Researcher: The target is a metazoan glutathione transferase: MAMKLAYWDIRGIAQPVRLLLEFTGTKYEEKFYSCGEAPDYDKSCWFNEKNKLGLAFPNLPYLEDGDTKVVQSNAILRYIARKNNLCGETEEEQTRVDILENQAMDFRNGFIQLCYGDFDKNKPCYCEKLPGSLKQFSDFLGDRKWFAGDKITFVDFIMYDLLDLHRMLHPECLDDYRNLRSFLDHFESLEKIVAYMKSNKYMKTPVNNKMAKWGNKKE

The starting binder is: QKYDEELFDRLLKFFQEQMQQQGGGGNFQEKMKELTERLQAIKKEALELQPKMNEEIKKDILYELNVLLYSFFGPNDDVDEKFQEVMSQ

Predicted starting complex, target first:
């Protein structure tokens, strides 16, 4: 039975989940919710449904796998990853997964705040601080192939998405971080990922919903 | 619906409630002051435009309110739902 992934019709925080589903060869369908046009940005398609779905904590994205319903993007990622041995095997790998899962969410929340807030005013300071954040991820990766070690885990899907988003925001941001650039190349060379990115299912844009000030347009 | 004193009173109460739910912290008073000042600026603009109010002006004011909302609370569907309820009264 195919899983069901539900989210806005945008890349957003669901992109690591889509990449993971495709990498693992998991059969799934997507349900898209659409936000209305400016300035109302009508979200009633979600608001009218959210409390009727049997979700303990109604939110997007959500995943259905038969009778099992999962909310929270990191819980969804771990749910899929557990079924595919992508959560780290050693205590060191699992510790690195746990650290990065949380650190990456902080990084994503900062990016989201930039995109949805006063973008033009805030972008210069954001980009000025970005090298410091990227250095921390570069140092954490070190000379490893994947962030947890020799074997890919679900946090690599999170990091791929985040680094790709920042490359789109500020194309020069990875110039000093050869290992991060190599990480992106390795991820983009994965057979299942290559196939997904060539398919008509792949959504690189819009990055963000209609009310964002950056990444809100399909390109 | 109508950008009058009553709406902006409701908006101020709404923003104050959401700010309190985020937790105070050391910068709560500074954030509340900034939010209040920015909302008052939007209010002043809206009331000055009242004699010439049309759908395009309403869209511009709503856009400014959305920027304010997302600057302080980010994309949060529960906050968005409550905001839309306030605007629809």
């Amino acid at each position: 039975m195919a899983m069901k992934l539900a989210y806005w019709d945008i890349r957003g925080i669901a992109q690591p989940v889509r990449l993971l589903l495709e990498f693992t060869g998991t059969k799934y369908e997507e349900k898209f919710y659409s936000c209305g046009e400016a300035p109302d940005y009508d979200k009633s398609c979600w608001f009218n449904e959210k409390n009727k779905l049997g979700l303990a904590f109604p939110n997007l994205p959500y995943l259905e796998d038969g009778d099992t319903k999962v909310v929270q993007s990191n819980a969804i990622l771990r749910y899929i990853a557990r079924k595919n041995n992508l959560c780290g095997e050693t205590e060191e790998e699992q510790t690195r997964v746990d650290i990065l899962e949380n650190q990456a969410m902080d990084f994503r929340n900062g990016f989201i705040q930039l995109c949805y807030g006063d973008f033009d005013k805030n972008k210069p300071c954001y980009c000025e601080k970005l090298p410091g954040s990227l250095k921390q991820f570069s140092d954490f990766l070190g000379d490893r192939k994947w962030f947890a070690g020799d074997k890919i885990t679900f946090v690599d899907f999170i990091m791929y998405d985040l680094l790709d988003l920042h490359r789109m925001l500020h194309p020069e941001c990875l110039d000093d971080y050869r290992n991060l650039r190599s990480f992106l190349d390795h991820f983009e060379s994965l057979e299942k990922i290559v196939a997904y990115m060539k398919s008509n299912k792949y959504m690189k844009t819009p990055v963000n919903n209609k009310m964002a000030k950056w990444g809100n347009k399909k390109e | 619906q109508k950008y009058d004193e009553e709406l902006f009173d409701r908006l101020l109460k709404f923003f104050q409630e959401q700010m309190q739910q985020q937790g105070g912290g050391g910068n709560f008073q500074e954030k509340m002051k900034e939010l209040t000042e920015r909302l008052q600026a939007i209010k002043k603009e809206a009331l000055e435009l009242q004699p010439k109010m049309n759908e395009e002006i309403k869209k511009d004011i709503l856009y400014e309110l959305n920027v304010l909302l997302y600057s302080f609370f980010g994309p949060n569907d529960d906050v968005d739902e409550k905001f839309q309820e306030v605007m629809s009264q």

Modeller: Every structure and binding effect discussed here is a computational prediction, not a measurement.

Researcher: If E81D goes into the binder, is the complex more or less stable?

Modeller: Less stable, by prediction. Binder E81, on helix 4, lies against target F47 and forms a salt bridge with target K50. With aspartate, the binder has no reliable placement. The charge is unchanged, so the shorter reach is probably what matters.

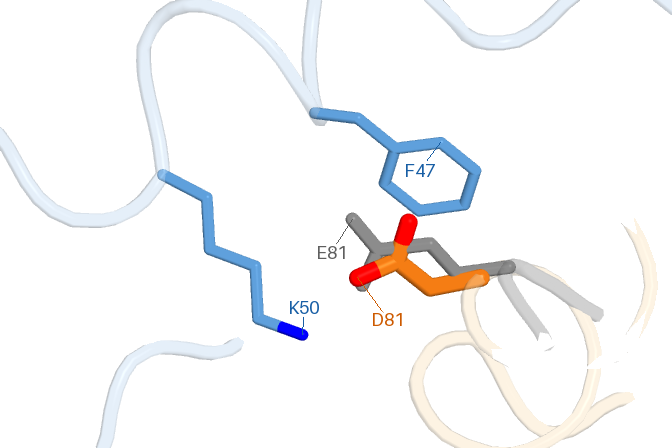
E81D beside target F47 and K50, with the old side chain gray, the new one orange and target residues blue. The close-ups each come from a single predicted structure, whose polar contacts are dashed; a bond that most other predictions lack is treated as absent in the text.

Researcher: Evaluate E81K: better binder, worse binder, or equivalent?

Modeller: A far worse predicted binder, with no dependable pose. Lysine presumably replaces the attraction to target K50 with repulsion.

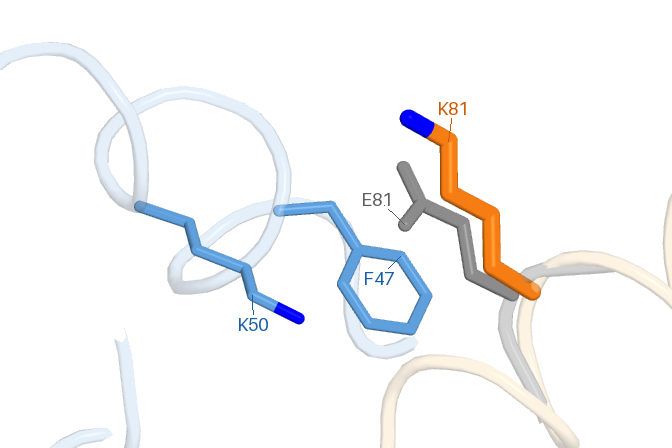
E81K with target F47 and K50.

Researcher: So if I introduce P75F, does binding go down?

Modeller: Yes, predicted binding drops. Binder P75 sits in a loop, resting against target I112 and Y116. The variant's position is uncertain, but phenylalanine may be too bulky there, or the loop may need proline's rigidity.

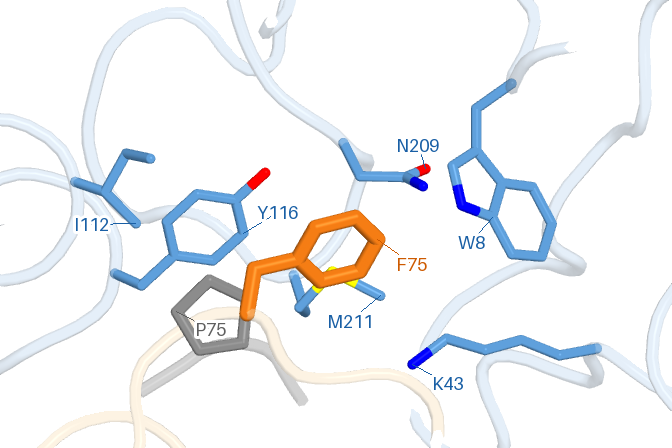
P75F among target residues including I112, Y116 and M211.

Researcher: Would Y70I make the binder better?

Modeller: Probably not; it looks far worse in the prediction. Binder Y70, on helix 3, contacts target Y116 and M211, and its backbone hydrogen-bonds to target Q113. Isoleucine yields no trustworthy pose, and its short, branched side chain may be a poor substitute for the broad ring.

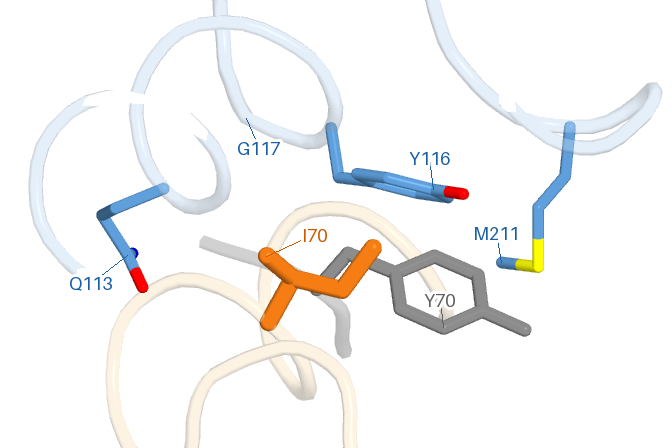
Y70I with target Q113, Y116, G117 and M211.

Researcher: With Y70E+E81K, is the complex more or less stable?

Modeller: Much less stable, as computed, with no settled arrangement. The binder gives up both the ring beside target Y116 and M211 and the acid paired with target K50. E81K is already very damaging alone, so Y70E's share is unknown.

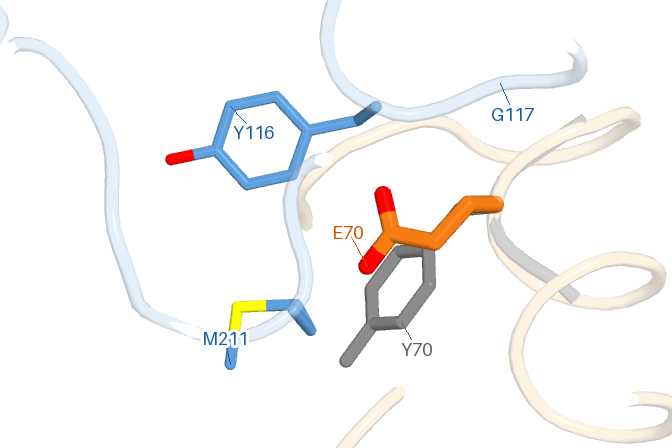
Y70E laid onto the earlier design's pose, with target Y116, G117 and M211.

Researcher: How does L62W+G74S compare: better, worse, or equivalent?

Modeller: Far worse in predicted binding. Binder L62, on helix 3, leans on target P39, while G74 in the binder's loop only grazes target Q113. The variant cannot be placed confidently. Tryptophan might crowd that proline, or serine might restrict a turn that glycine allows, but the effects can't be separated.

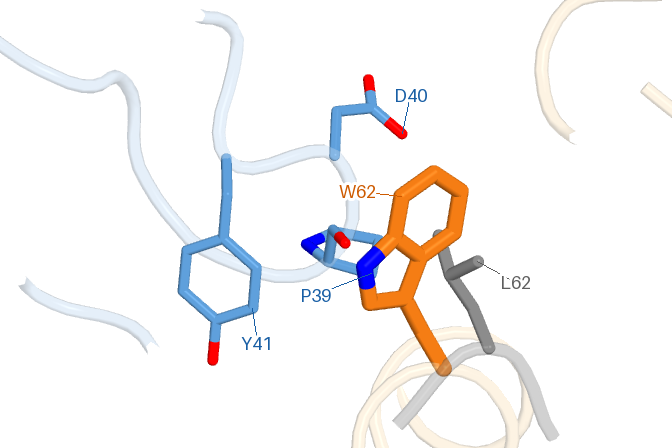
L62W with target P39, D40 and Y41.

Researcher: If I introduce V67P, does binding go down?

Modeller: Yes, it is expected to drop. Binder V67 makes only marginal contact with target K213, and the variant has no clear pose. Proline lacks the backbone NH used in helical hydrogen bonding, so it probably distorts helix 3.

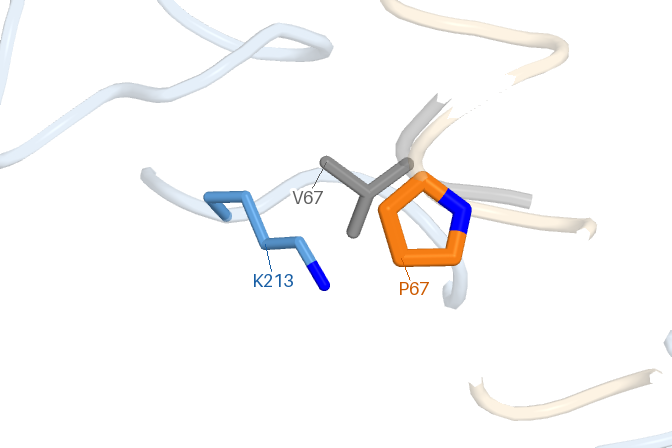
V67P with target K213.

Researcher: Would Q84N improve the binder?

Modeller: Probably, yes: predicted binding improves, and this variant replaces the starting design as the baseline. Binder Q84, on helix 4, hydrogen-bonds to the backbone of target Y41. The shorter asparagine loses that bond and just brushes target F47, so the contacts don't explain the gain.

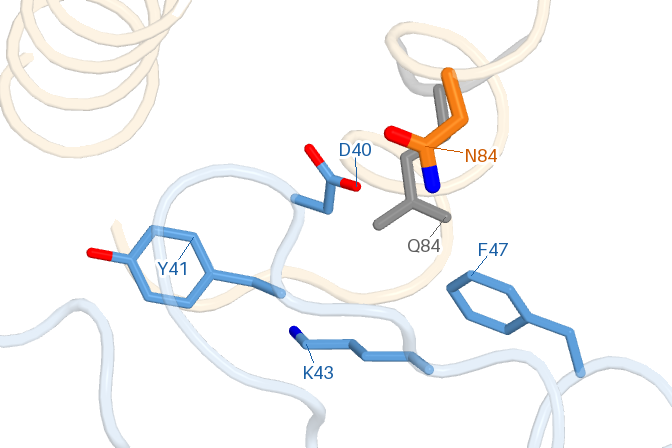
Q84N with target D40, Y41, K43 and F47.

Researcher: If V67E goes in, is the complex more or less stable?

Modeller: More stable, by prediction, so V67E joins Q84N in the baseline. Valine here only skims target D118 and K213. Glutamate lies along that lysine and forms a salt bridge with it, and binder Y63 gains a hydrogen bond to it too. Giving the positive charge a partner likely accounts for the improvement.

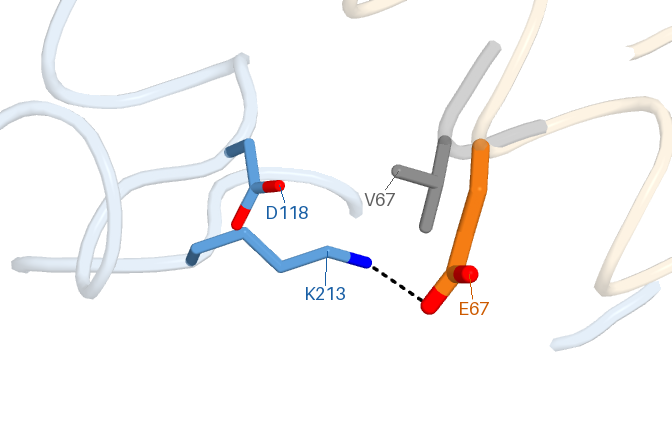
V67E with target D118 and K213.

Researcher: Evaluate D78Q+E81R: better, worse, or equivalent?

Modeller: A far worse binder, as modelled. On the binder's helix 4, D78 and E81 both form salt bridges with target K50. Neutralizing one and reversing the other leaves no reliable pose. That fits a need for negative charge near this lysine, though neither mutation is isolated.

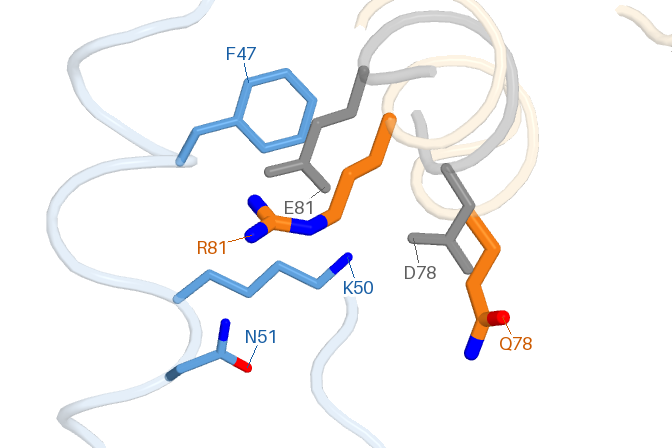
D78Q+E81R with target F47, K50 and N51.

Researcher: Does binding go down with Y63H?

Modeller: Yes, computed binding drops. Binder Y63, on helix 3, sits against target P39 and hydrogen-bonds to target K213. Histidine keeps only a faint contact with the proline. Its smaller ring probably cannot span both partners.

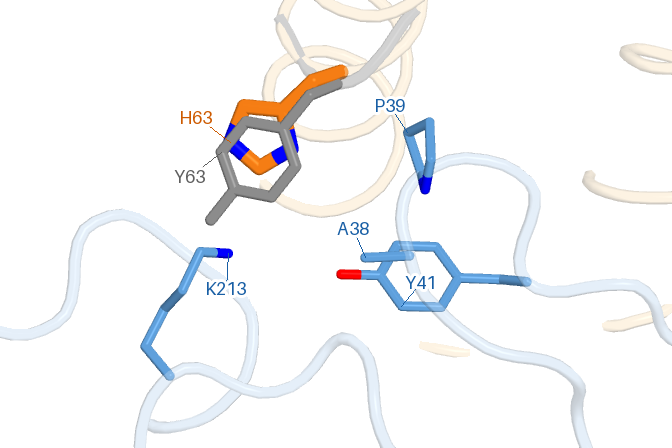
Y63H with target A38, P39, Y41 and K213.

Researcher: Would D80A+E81R make the binder better?

Modeller: Probably not; the prediction is far worse. Binder D80, on helix 4, pairs with target K43, as binder E81 does with target K50. Without these acids, the binder's placement is unresolved. Lost charge complementarity is the likely cause, but the cost of D80A alone is unknown.

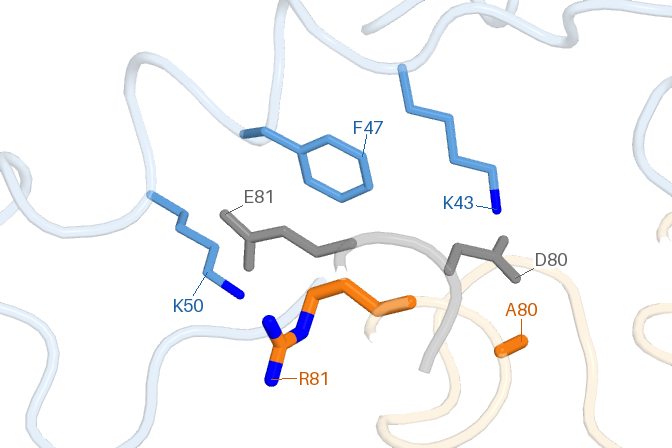
D80A+E81R laid onto the earlier design's pose, with target K43, F47 and K50.

Researcher: Does Y70V make the complex more or less stable?

Modeller: Less stable, as predicted. In this baseline, binder Y70 contacts target Y41 and M211, whereas valine contacts target Y116 and M211. Target K213 also loses its hydrogen bond with binder Y63 and its close packing with binder E67. As with isoleucine, a small branched side chain seems unable to replace the ring, which may help seat its neighbours.

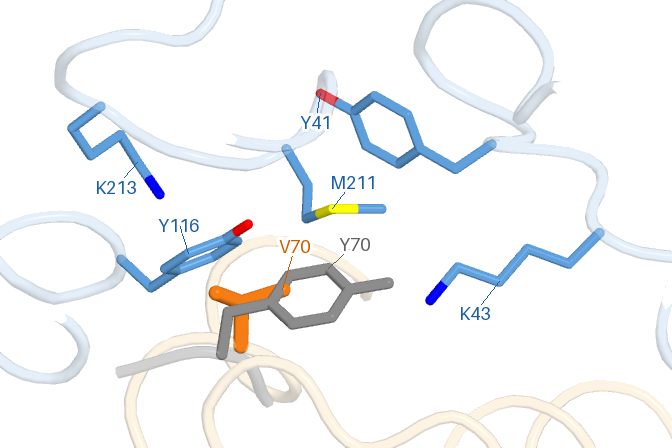
Y70V with target Y41, K43, Y116, M211 and K213.

Researcher: Is P75L better, worse, or equivalent?

Modeller: Far worse for predicted binding. Proline's fit against target I112 and Y116 gives way to an uncertain pose. Since leucine and phenylalanine both fall short, hydrophobicity alone appears insufficient, and proline's compact shape or backbone constraint probably matters.

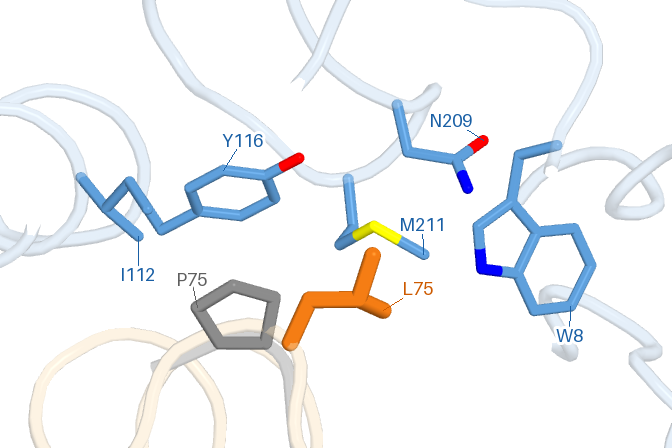
P75L among target residues including I112, Y116 and M211.

Researcher: So if I introduce D60G+N84Q, does binding go down?

Modeller: No, it is predicted to go up, and this becomes the baseline, with V67E retained. Where binder N84 scarcely reaches target F47, the restored glutamine rests against it and hydrogen-bonds to target D42, S44 and the K43 backbone. Binder Y70 gains a hydrogen bond to target K43. Binder D77 switches its salt bridge from target K43 to K50, and trades packing against target W46 for a hydrogen bond to it.

Binder position 60, on helix 3, has no consistent target contact before or after. Because asparagine beats glutamine in the starting design, D60G or the inherited V67E may change how glutamine fits, but neither new mutation can take the credit alone.

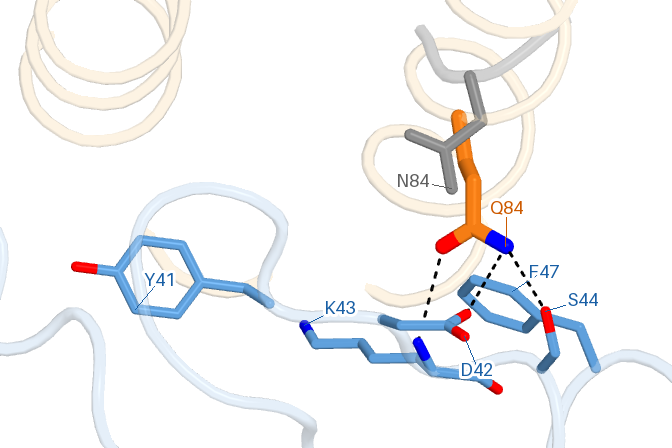
N84Q with target Y41, D42, K43, S44 and F47.

Researcher: Would P51G+P75D make the binder better?

Modeller: Probably not; it is predicted to be far worse. Binder D75 keeps proline's contact with target Y116 and adds a salt bridge to target K43 and a hydrogen bond to target N209, but loses target I112. Binder Y70 and D77 pick up contacts with target Y41 and W8, respectively, while losing their hydrogen bonds to target K43 and W46. Binder E67 also loses its packing against target K213.

Binder loop position 51 has no lasting target contact either way, though glycine could loosen the fold. Either mutation may be responsible, and new polar contacts evidently don't guarantee improvement.

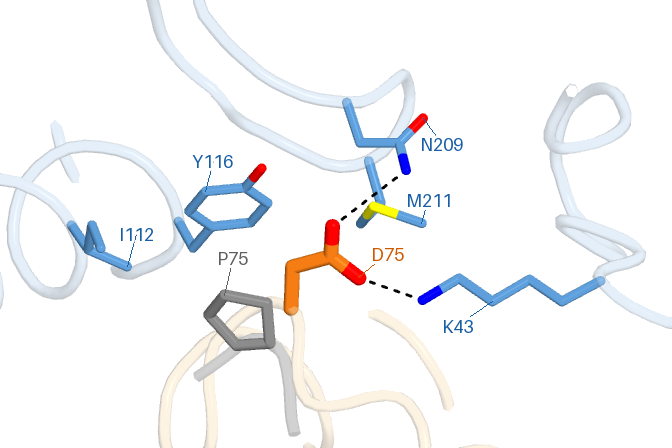
P75D with target K43, I112, Y116, N209 and M211.

Researcher: Which design is best overall?

Modeller: The one carrying D60G+V67E, with position 84 back at glutamine. It is predicted to bind far better than the start, and its interface is modelled with confidence: QKYDEELFDRLLKFFQEQMQQQGGGGNFQEKMKELTERLQAIKKEALELQPKMNEEIKKGILYELNELLYSFFGPNDDVDEKFQEVMSQ

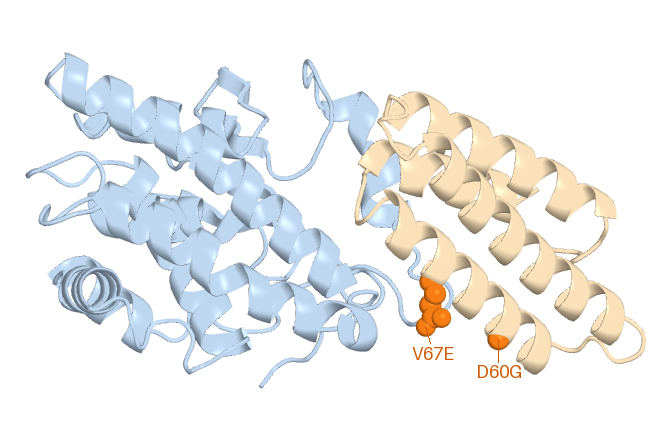
The final complex, target pale blue and binder pale orange, with the side chains that differ from the start as orange spheres.

Researcher: What does this target want from a binder?

Modeller: The predictions favor an acidic helix 4, with binder D77, D78 and E81 facing target K50, and binder D80 facing target K43. The evidence is clearest at binder position 81, which seems to need both glutamate's charge and its length. An amide suits binder position 84, though the better length may depend on context.

On helix 3, they favor glutamate at 67 for target K213, tyrosine at 63 against target P39, and tyrosine at 70 against target Y116 and M211. Binder K59, L62 and N66 also gather around target P39, though none is varied alone, and G60 accompanies a gain without a direct contact. In the binder's loop, proline at 75 is preferred beside target I112 and Y116.

They disfavor positive charge or a shorter acid at binder position 81, smaller replacements for either tyrosine, proline at 67, and large hydrophobic substitutes for P75.